# Designing a minibinder against SecB

A phenylalanine sits in a loop just beyond a strand of the preprotein translocase subunit SecB from Bifidobacterium pseudolongum. That strand and loop form much of the site for a 63-residue minibinder.

Target sequence: MTIEELLNHTRLTNLRMQYEREGMLPFIGSIVPEAEDMELDQAQWKVAAGITDEELNFISGIRLRSDNAFYEVHYSIDYALEGCPAAEVGDELICEFFSRVAFFAVYPYFRASISQQAARIEEPAPLLPIVKAGDVSFNSMNIVRADTGHDSEQSEE

Starting binder: MKKKKSPKEKMKEAYEKYKDIWDIEGVFMYIEKKNGKRSLTIAFKLKSDDENNPIFVELTEKL

Co-folded model of the target and the binder:
Amino acid sequence: MTIEELLNHTRLTNLRMQYEREGMLPFIGSIVPEAEDMELDQAQWKVAAGITDEELNFISGIRLRSDNAFYEVHYSIDYALEGCPAAEVGDELICEFFSRVAFFAVYPYFRASISQQAARIEEPAPLLPIVKAGDVSFNSMNIVRADTGHDSEQSEE
Amino acid sequence: MKKKKSPKEKMKEAYEKYKDIWDIEGVFMYIEKKNGKRSLTIAFKLKSDDENNPIFVELTEKL
Repeated sequence: MTIEELLNHTRLTNLRMQYEREGMLPFIGSIVPEAEDMELDQAQWKVAAGITDEELNFISGIRLRSDNAFYEVHYSIDYALEGCPAAEVGDELICEFFSRVAFFAVYPYFRASISQQAARIEEPAPLLPIVKAGDVSFNSMNIVRADTGHDSEQSEE
Repeated sequence: MKKKKSPKEKMKEAYEKYKDIWDIEGVFMYIEKKNGKRSLTIAFKLKSDDENNPIFVELTEKL
């Protein structure tokens, strides 16, 4: 199955924020523990997927650190899967679909969320890098399939 | 009449309230939205004789 075929069997049904956290780096003292593993001005991306015969869904997040603040936000992105068994949608195709389709659907929401997060803590909004097709590629992720029952998402947020 | 304070102002006010009571080594804050509810946490790291047992105090309020 090709990406173009999967597109014909999918329809975006929901895009919803699940979690957000923004904070100041210390007013007094050293760097906060929550930000110690964050690279300055570099985004850290996370994604996991689930698929059934009726649905293809993603949970995706970004973590970002600026000079004085840190940001994290997670979205759920849900597609209806119509006229295509989940077994025909391979793991590599799911990764390609996220990289070429779902990521670009959610990216403006990450940008907007981080801007609002910065405003809430009275910091300048960090500038997310311009992302073009091919700049970010997700070649692996945790994928849960209800019929197998063996794979589960181990990341908790 | 209550005056609306920003998160930064709340953090500074909390520090001034406790700086003479606690041996404060660090102060930071974060805002978190989970399960549809937003909260502000102001965290204090207190001086500790044992670096392996840091002491943190958190003040959390609903926004």

All structures and binding outcomes here come from computational prediction, not measurement.

The binder's first strand pairs with target residues E20 to I28, while its first helix lies against the target's loop phenylalanine, F27. Each design is compared with the parent, the best design so far.

## 1. F28Y/K45M

True or false: does F28Y/K45M weaken binding to SecB?

Prediction: False, it strengthens it. Binder F28, on the first strand, touches only target V32. Tyrosine also reaches target P26, P33 and E34, hydrogen-bonding to the last. On the second strand, M45 meets target I31, where lysine had no steady contact. Either mutation could contribute, and both enter the parent.

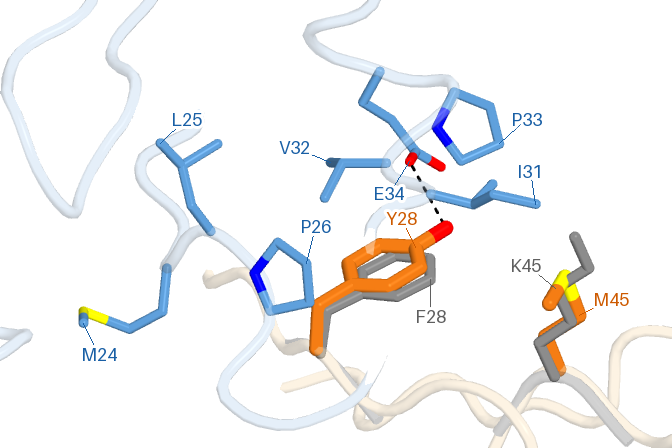
F28Y/K45M near target P26, I31, V32, P33 and E34, with old side chains gray, new ones orange and target residues blue. The close-ups each come from a single predicted structure, whose polar contacts are dashed; the text follows the consensus of the predictions, so the two can differ.

## 2. M29F

Could you tell me whether M29F weakens or strengthens the binder's grip?

Prediction: It strengthens it. Both side chains lie against target M24 and I121, and the backbone hydrogen bond to M24 stays. With the partners unchanged, the rigid ring may simply fill this hydrophobic spot better. M29F is carried forward.

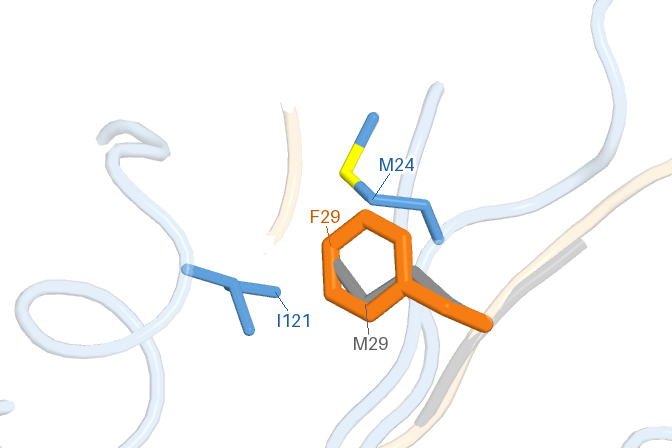
M29F beside target M24 and I121.

## 3. F29L/R38K

Does F29L/R38K cost us anything in binding?

Prediction: Yes, a great deal. Leucine keeps target M24 but misses I121. On the binder's second strand, lysine loses arginine's salt bridge to target E20, yet stays near the positive target R120. Either loss could be responsible, and the parent stays.

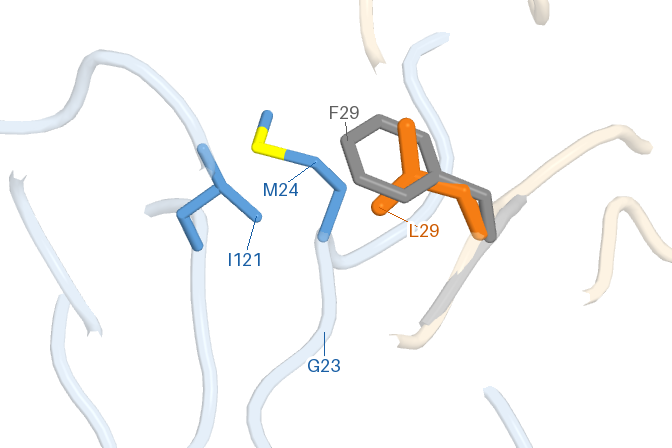
F29L beside target G23, M24 and I121.

## 4. K8W

If K8W were built, would it beat the parent?

Prediction: Probably not; it falls far short. Binder K8, in the first helix, forms a salt bridge with target E123 and a hydrogen bond to the E122 backbone. Tryptophan bonds to the target's I121 backbone instead and has no charge to offer this acidic loop. Binder S6 also loses its bond to target E122.

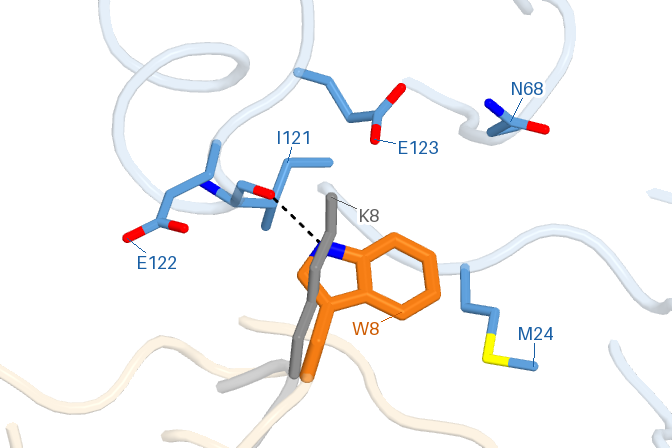
K8W near target M24, I121, E122 and E123.

## 5. K8R

True or false: does K8R make this a weaker binder?

Prediction: False; binding barely shifts. Arginine keeps lysine's links to target E122 and E123, trading contact with M24 for a hydrogen bond to the I121 backbone. Alongside the tryptophan result, this suggests that positive charge matters here. The parent keeps K8.

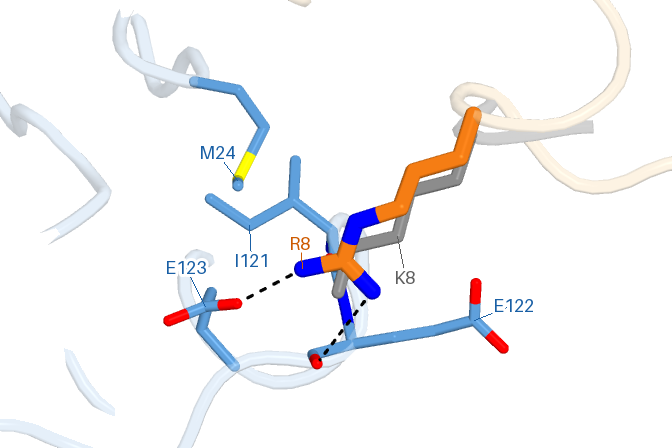
K8R near target M24, I121, E122 and E123.

## 6. Y28F/R38N

Would you say Y28F/R38N loosens or tightens the grip?

Prediction: It loosens it sharply. Phenylalanine loses the hydrogen bond to target E34 and the contact with P33. Asparagine, short and neutral, gives up the salt bridge to target E20 and finds no lasting partner. Binder M45 and F56 also slip off the target's loop.

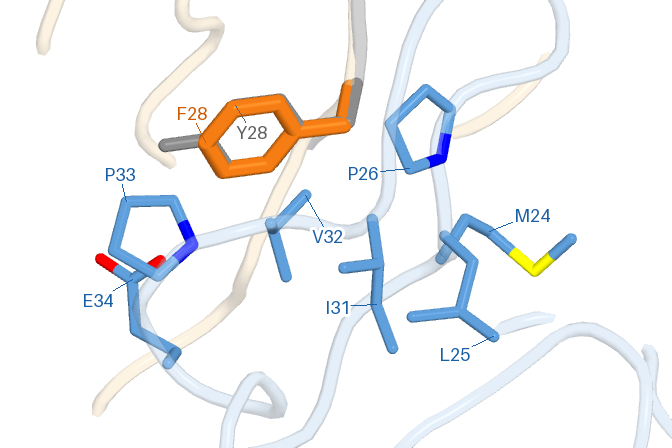
Y28F near target P26, V32, P33 and E34.

## 7. Y28F

Does Y28F alone cost any binding?

Prediction: Yes, binding is lost. The ring still rests on target V32, P33 and E34, but the hydroxyl's bond to E34 disappears, as does binder M45's contact with target I31. The hydroxyl therefore appears useful. The larger drop in design 6 suggests that binder R38 matters too.

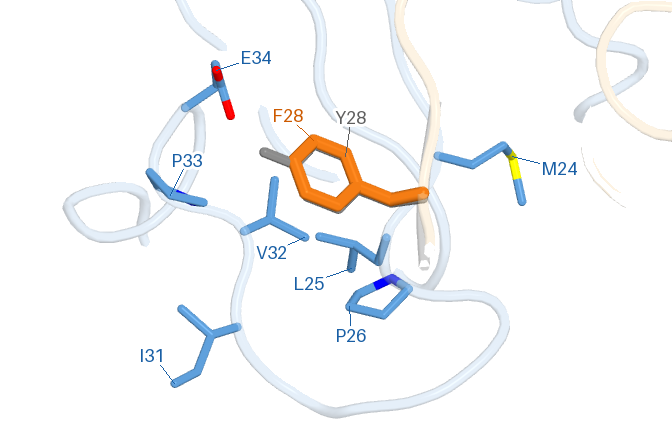
Y28F alone, near target I31, V32, P33 and E34.

## 8. F56W

Assuming F56W were made, would it outdo the parent?

Prediction: Most likely, yes. On the binder's third strand, F56 touches only target P33. Tryptophan's larger ring system spans both P33 and I31, plausibly burying more of this nonpolar stretch of loop. F56W joins the parent.

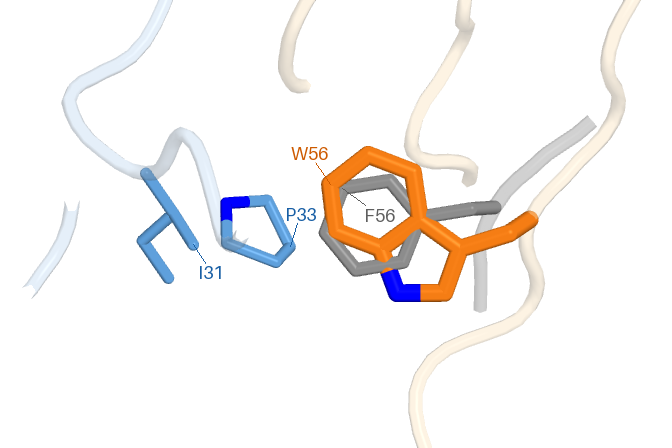
F56W beside target I31 and P33.

## 9. Y28F/Y30F

True or false: does Y28F/Y30F weaken binding?

Prediction: True, it does. Binder position 28 again loses its hydrogen bond to target E34, while F30 keeps tyrosine's contacts with target R21, E34 and F70. The drop resembles that of Y28F alone, so the hydroxyl at position 30 may matter little.

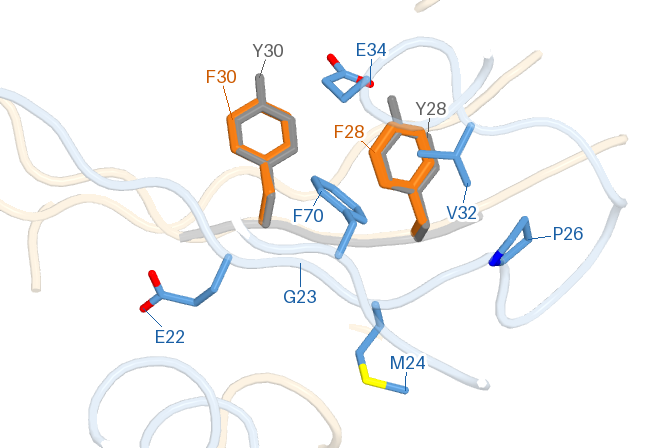
Y28F/Y30F near target P26, V32, E34 and F70.

## 10. V27L

Can you advise whether V27L weakens or strengthens the grip?

Prediction: Neither; it is essentially unchanged. Leucine preserves the first strand's backbone hydrogen bonds to target F27 and I28. Its side chain stays on I28 but leaves F27, and binder Y28 picks up target P26. The rearrangement seems to even out, and the parent keeps valine.

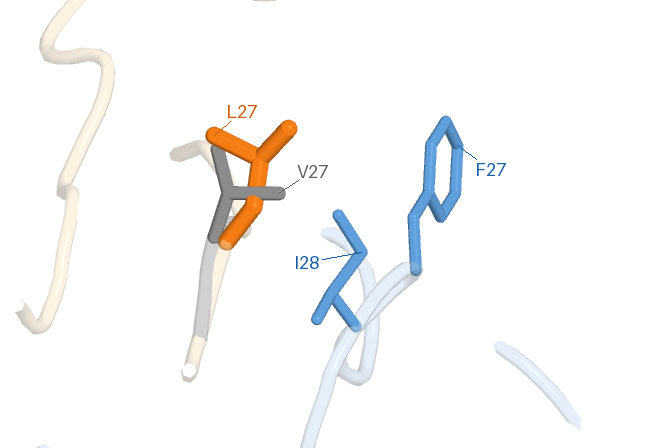
V27L beside target F27 and I28.

## 11. K12Y

Is there a binding cost to K12Y?

Prediction: No, binding holds. From the binder's first helix, lysine and tyrosine both lie against target F27. The ring finds no new partner, so lysine's hydrocarbon stem is probably enough. K12 stays.

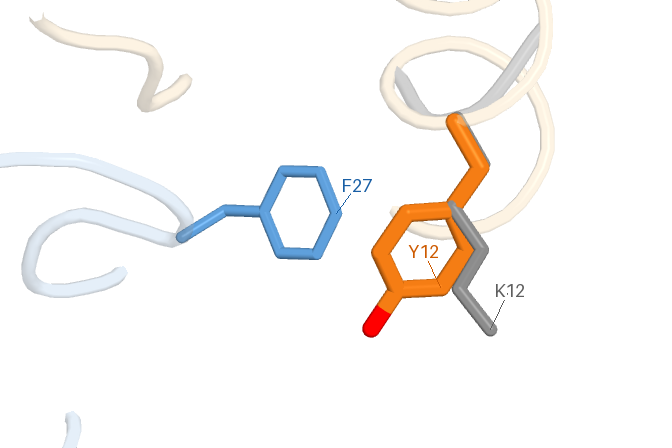
K12Y beside target F27.

## 12. Y15M/I31Y

Were Y15M/I31Y built, would it bind better than the parent?

Prediction: Probably not; it trails badly. In the binder's helix, methionine loses tyrosine's contact with target I28. On the first strand, Y31 keeps target E22 and adds R120, but binder V27 loses its backbone bond to target F27. The interface seems to shift, though neither mutation can be singled out.

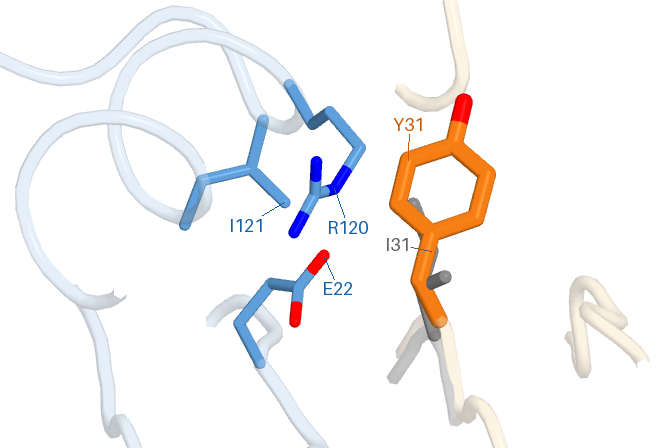
I31Y near target E22, R120 and I121.

## 13. S6K/E25Q

True or false: does S6K/E25Q leave a weaker binder?

Prediction: False; little changes. In the loop before the binder's helix, lysine replaces serine's hydrogen bond to target E122 with simple contact. Binder position 25 only grazes target I28 and G29, whether charged or neutral. Neither mutation is kept.

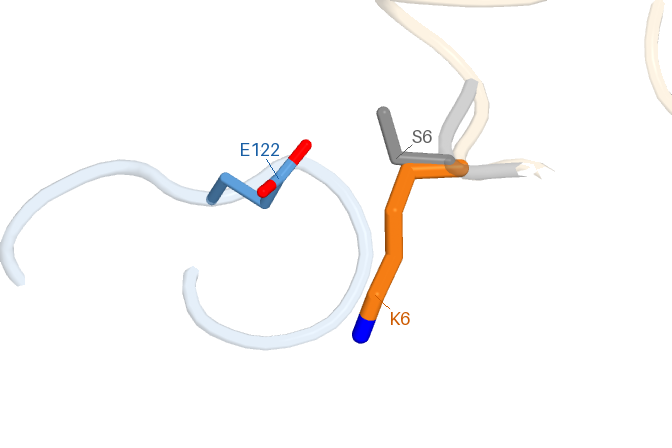
S6K beside target E122.

## 14. V27L/Y28R

Could you say whether V27L/Y28R weakens or strengthens the hold on SecB?

Prediction: It weakens it greatly. Arginine forms a salt bridge with target E34 but loses V32, and binder L27 loses the backbone bond to target F27. Since V27L alone is neutral, Y28R is the likelier cause: a charge pair apparently cannot replace the ring.

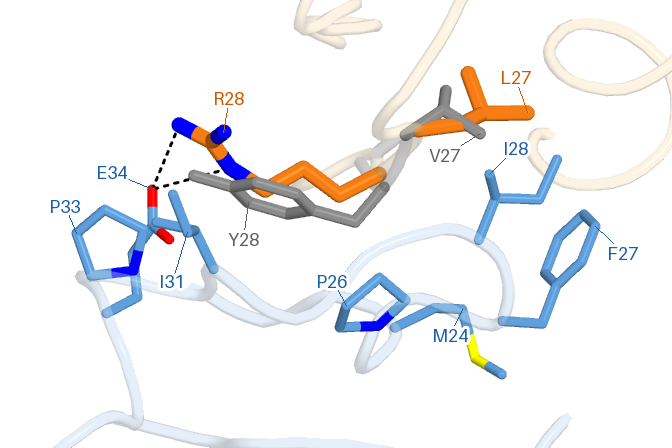
V27L/Y28R near target F27, I28, P33 and E34.

## 15. M11I/E32D

Does M11I/E32D sacrifice any binding?

Prediction: Yes, a lot. In the binder's helix, isoleucine only brushes target F27, which methionine lies against. On the first strand, aspartate keeps the salt bridge to target R21 but loses both hydrogen bond and packing with Y19. Both replacements have less reach, and either could explain the loss.

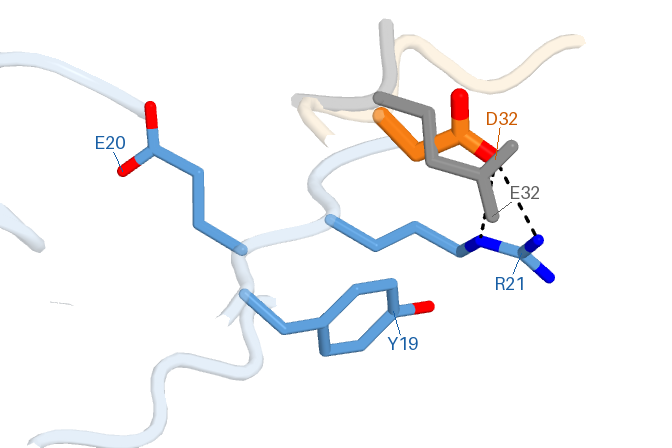
E32D near target Y19, E20 and R21.

## 16. V27T/E32T

Supposing V27T/E32T were made, would it surpass the parent?

Prediction: Probably not; it lands far behind. Binder T27 loses the backbone bonds and packing with target F27 and I28. Binder T32 hydrogen-bonds to target R21, but lacks glutamate's salt bridge and its hydrogen bond to Y19. Both ends of the strand pairing suffer, so the blame cannot be divided.

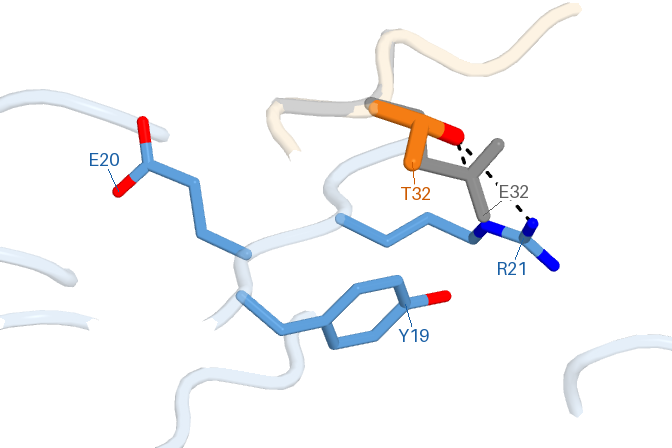
E32T near target Y19, E20 and R21.

## 17. F29D

True or false: does F29D weaken the binder?

Prediction: True, severely. Aspartate replaces the ring resting on target M24 and I121, and no reliable bound arrangement emerges. There are no new contacts to interpret, but burying a charge in that hydrophobic spot is probably costly.

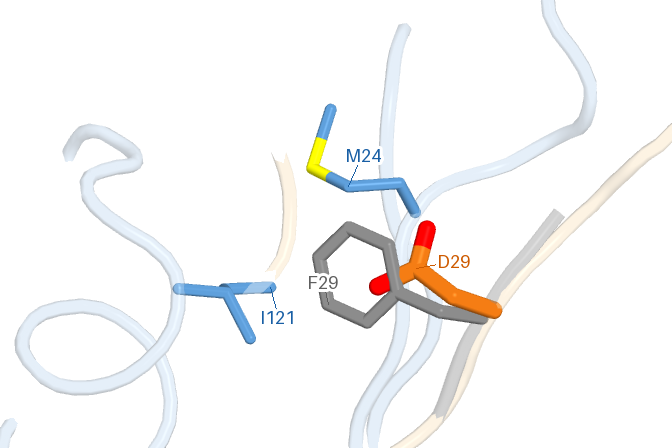
F29D beside target M24 and I121.

## 18. Y28I

Would you expect Y28I to weaken or strengthen the grip?

Prediction: It weakens it greatly. Isoleucine loses target V32, P33 and E34 and merely skims M24, while binder Y30 also leaves target E34. Hydrophobicity alone seems insufficient without tyrosine's reach and hydroxyl.

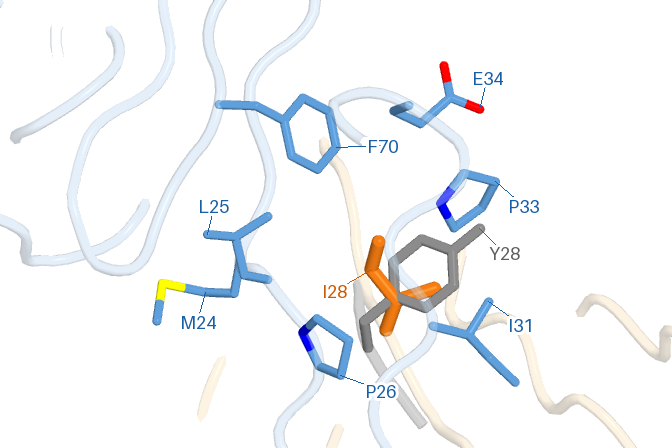
Y28I near target M24, P33 and E34.

## What this target wants

The best design is design 8, carrying F28Y/M29F/K45M/F56W. It is predicted to bind far better than the start, with a confidently modelled interface.

Final binder: MKKKKSPKEKMKEAYEKYKDIWDIEGVYFYIEKKNGKRSLTIAFMLKSDDENNPIWVELTEKL

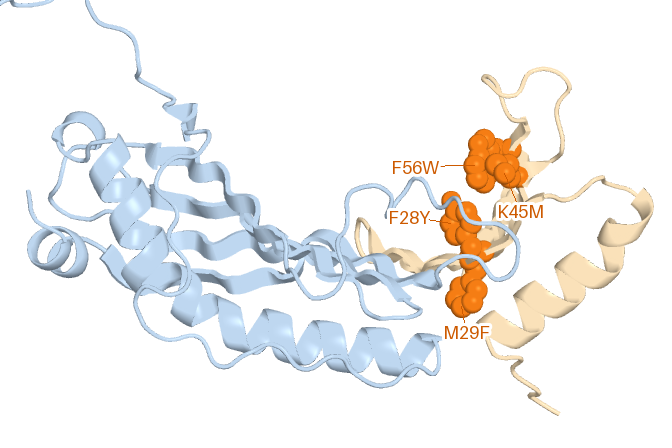
The final complex, with the target pale blue, the binder pale orange and side chains that differ from the start as orange spheres.

The predictions favor a binder strand paired with the target's backbone through positions 27, 29, 31 and 33. Position 28 does best with tyrosine, combining a ring on target V32 and P33 with a hydrogen bond to E34. Position 29 prefers phenylalanine against target M24 and I121, and position 56 tryptophan across target I31 and P33. Binder M45 also touches target I31, though its benefit is never isolated.

Around this core, the predictions favor lysine or arginine at binder position 8 for target E123, and arginine at 38 for target E20. Binder E32, linking target Y19 and R21, and M11 and Y15, on target F27 and I28, look worth keeping, although they are changed only in paired mutations. Binder positions 6, 12 and 25 tolerate the substitutions tried, and 27 accepts leucine.

The predictions argue against a negative charge at binder position 29, losing the ring or hydroxyl at 28, a bulky neutral residue at 8, and shorter side chains that abandon the salt bridges or hydrogen bonds at 32 and 38.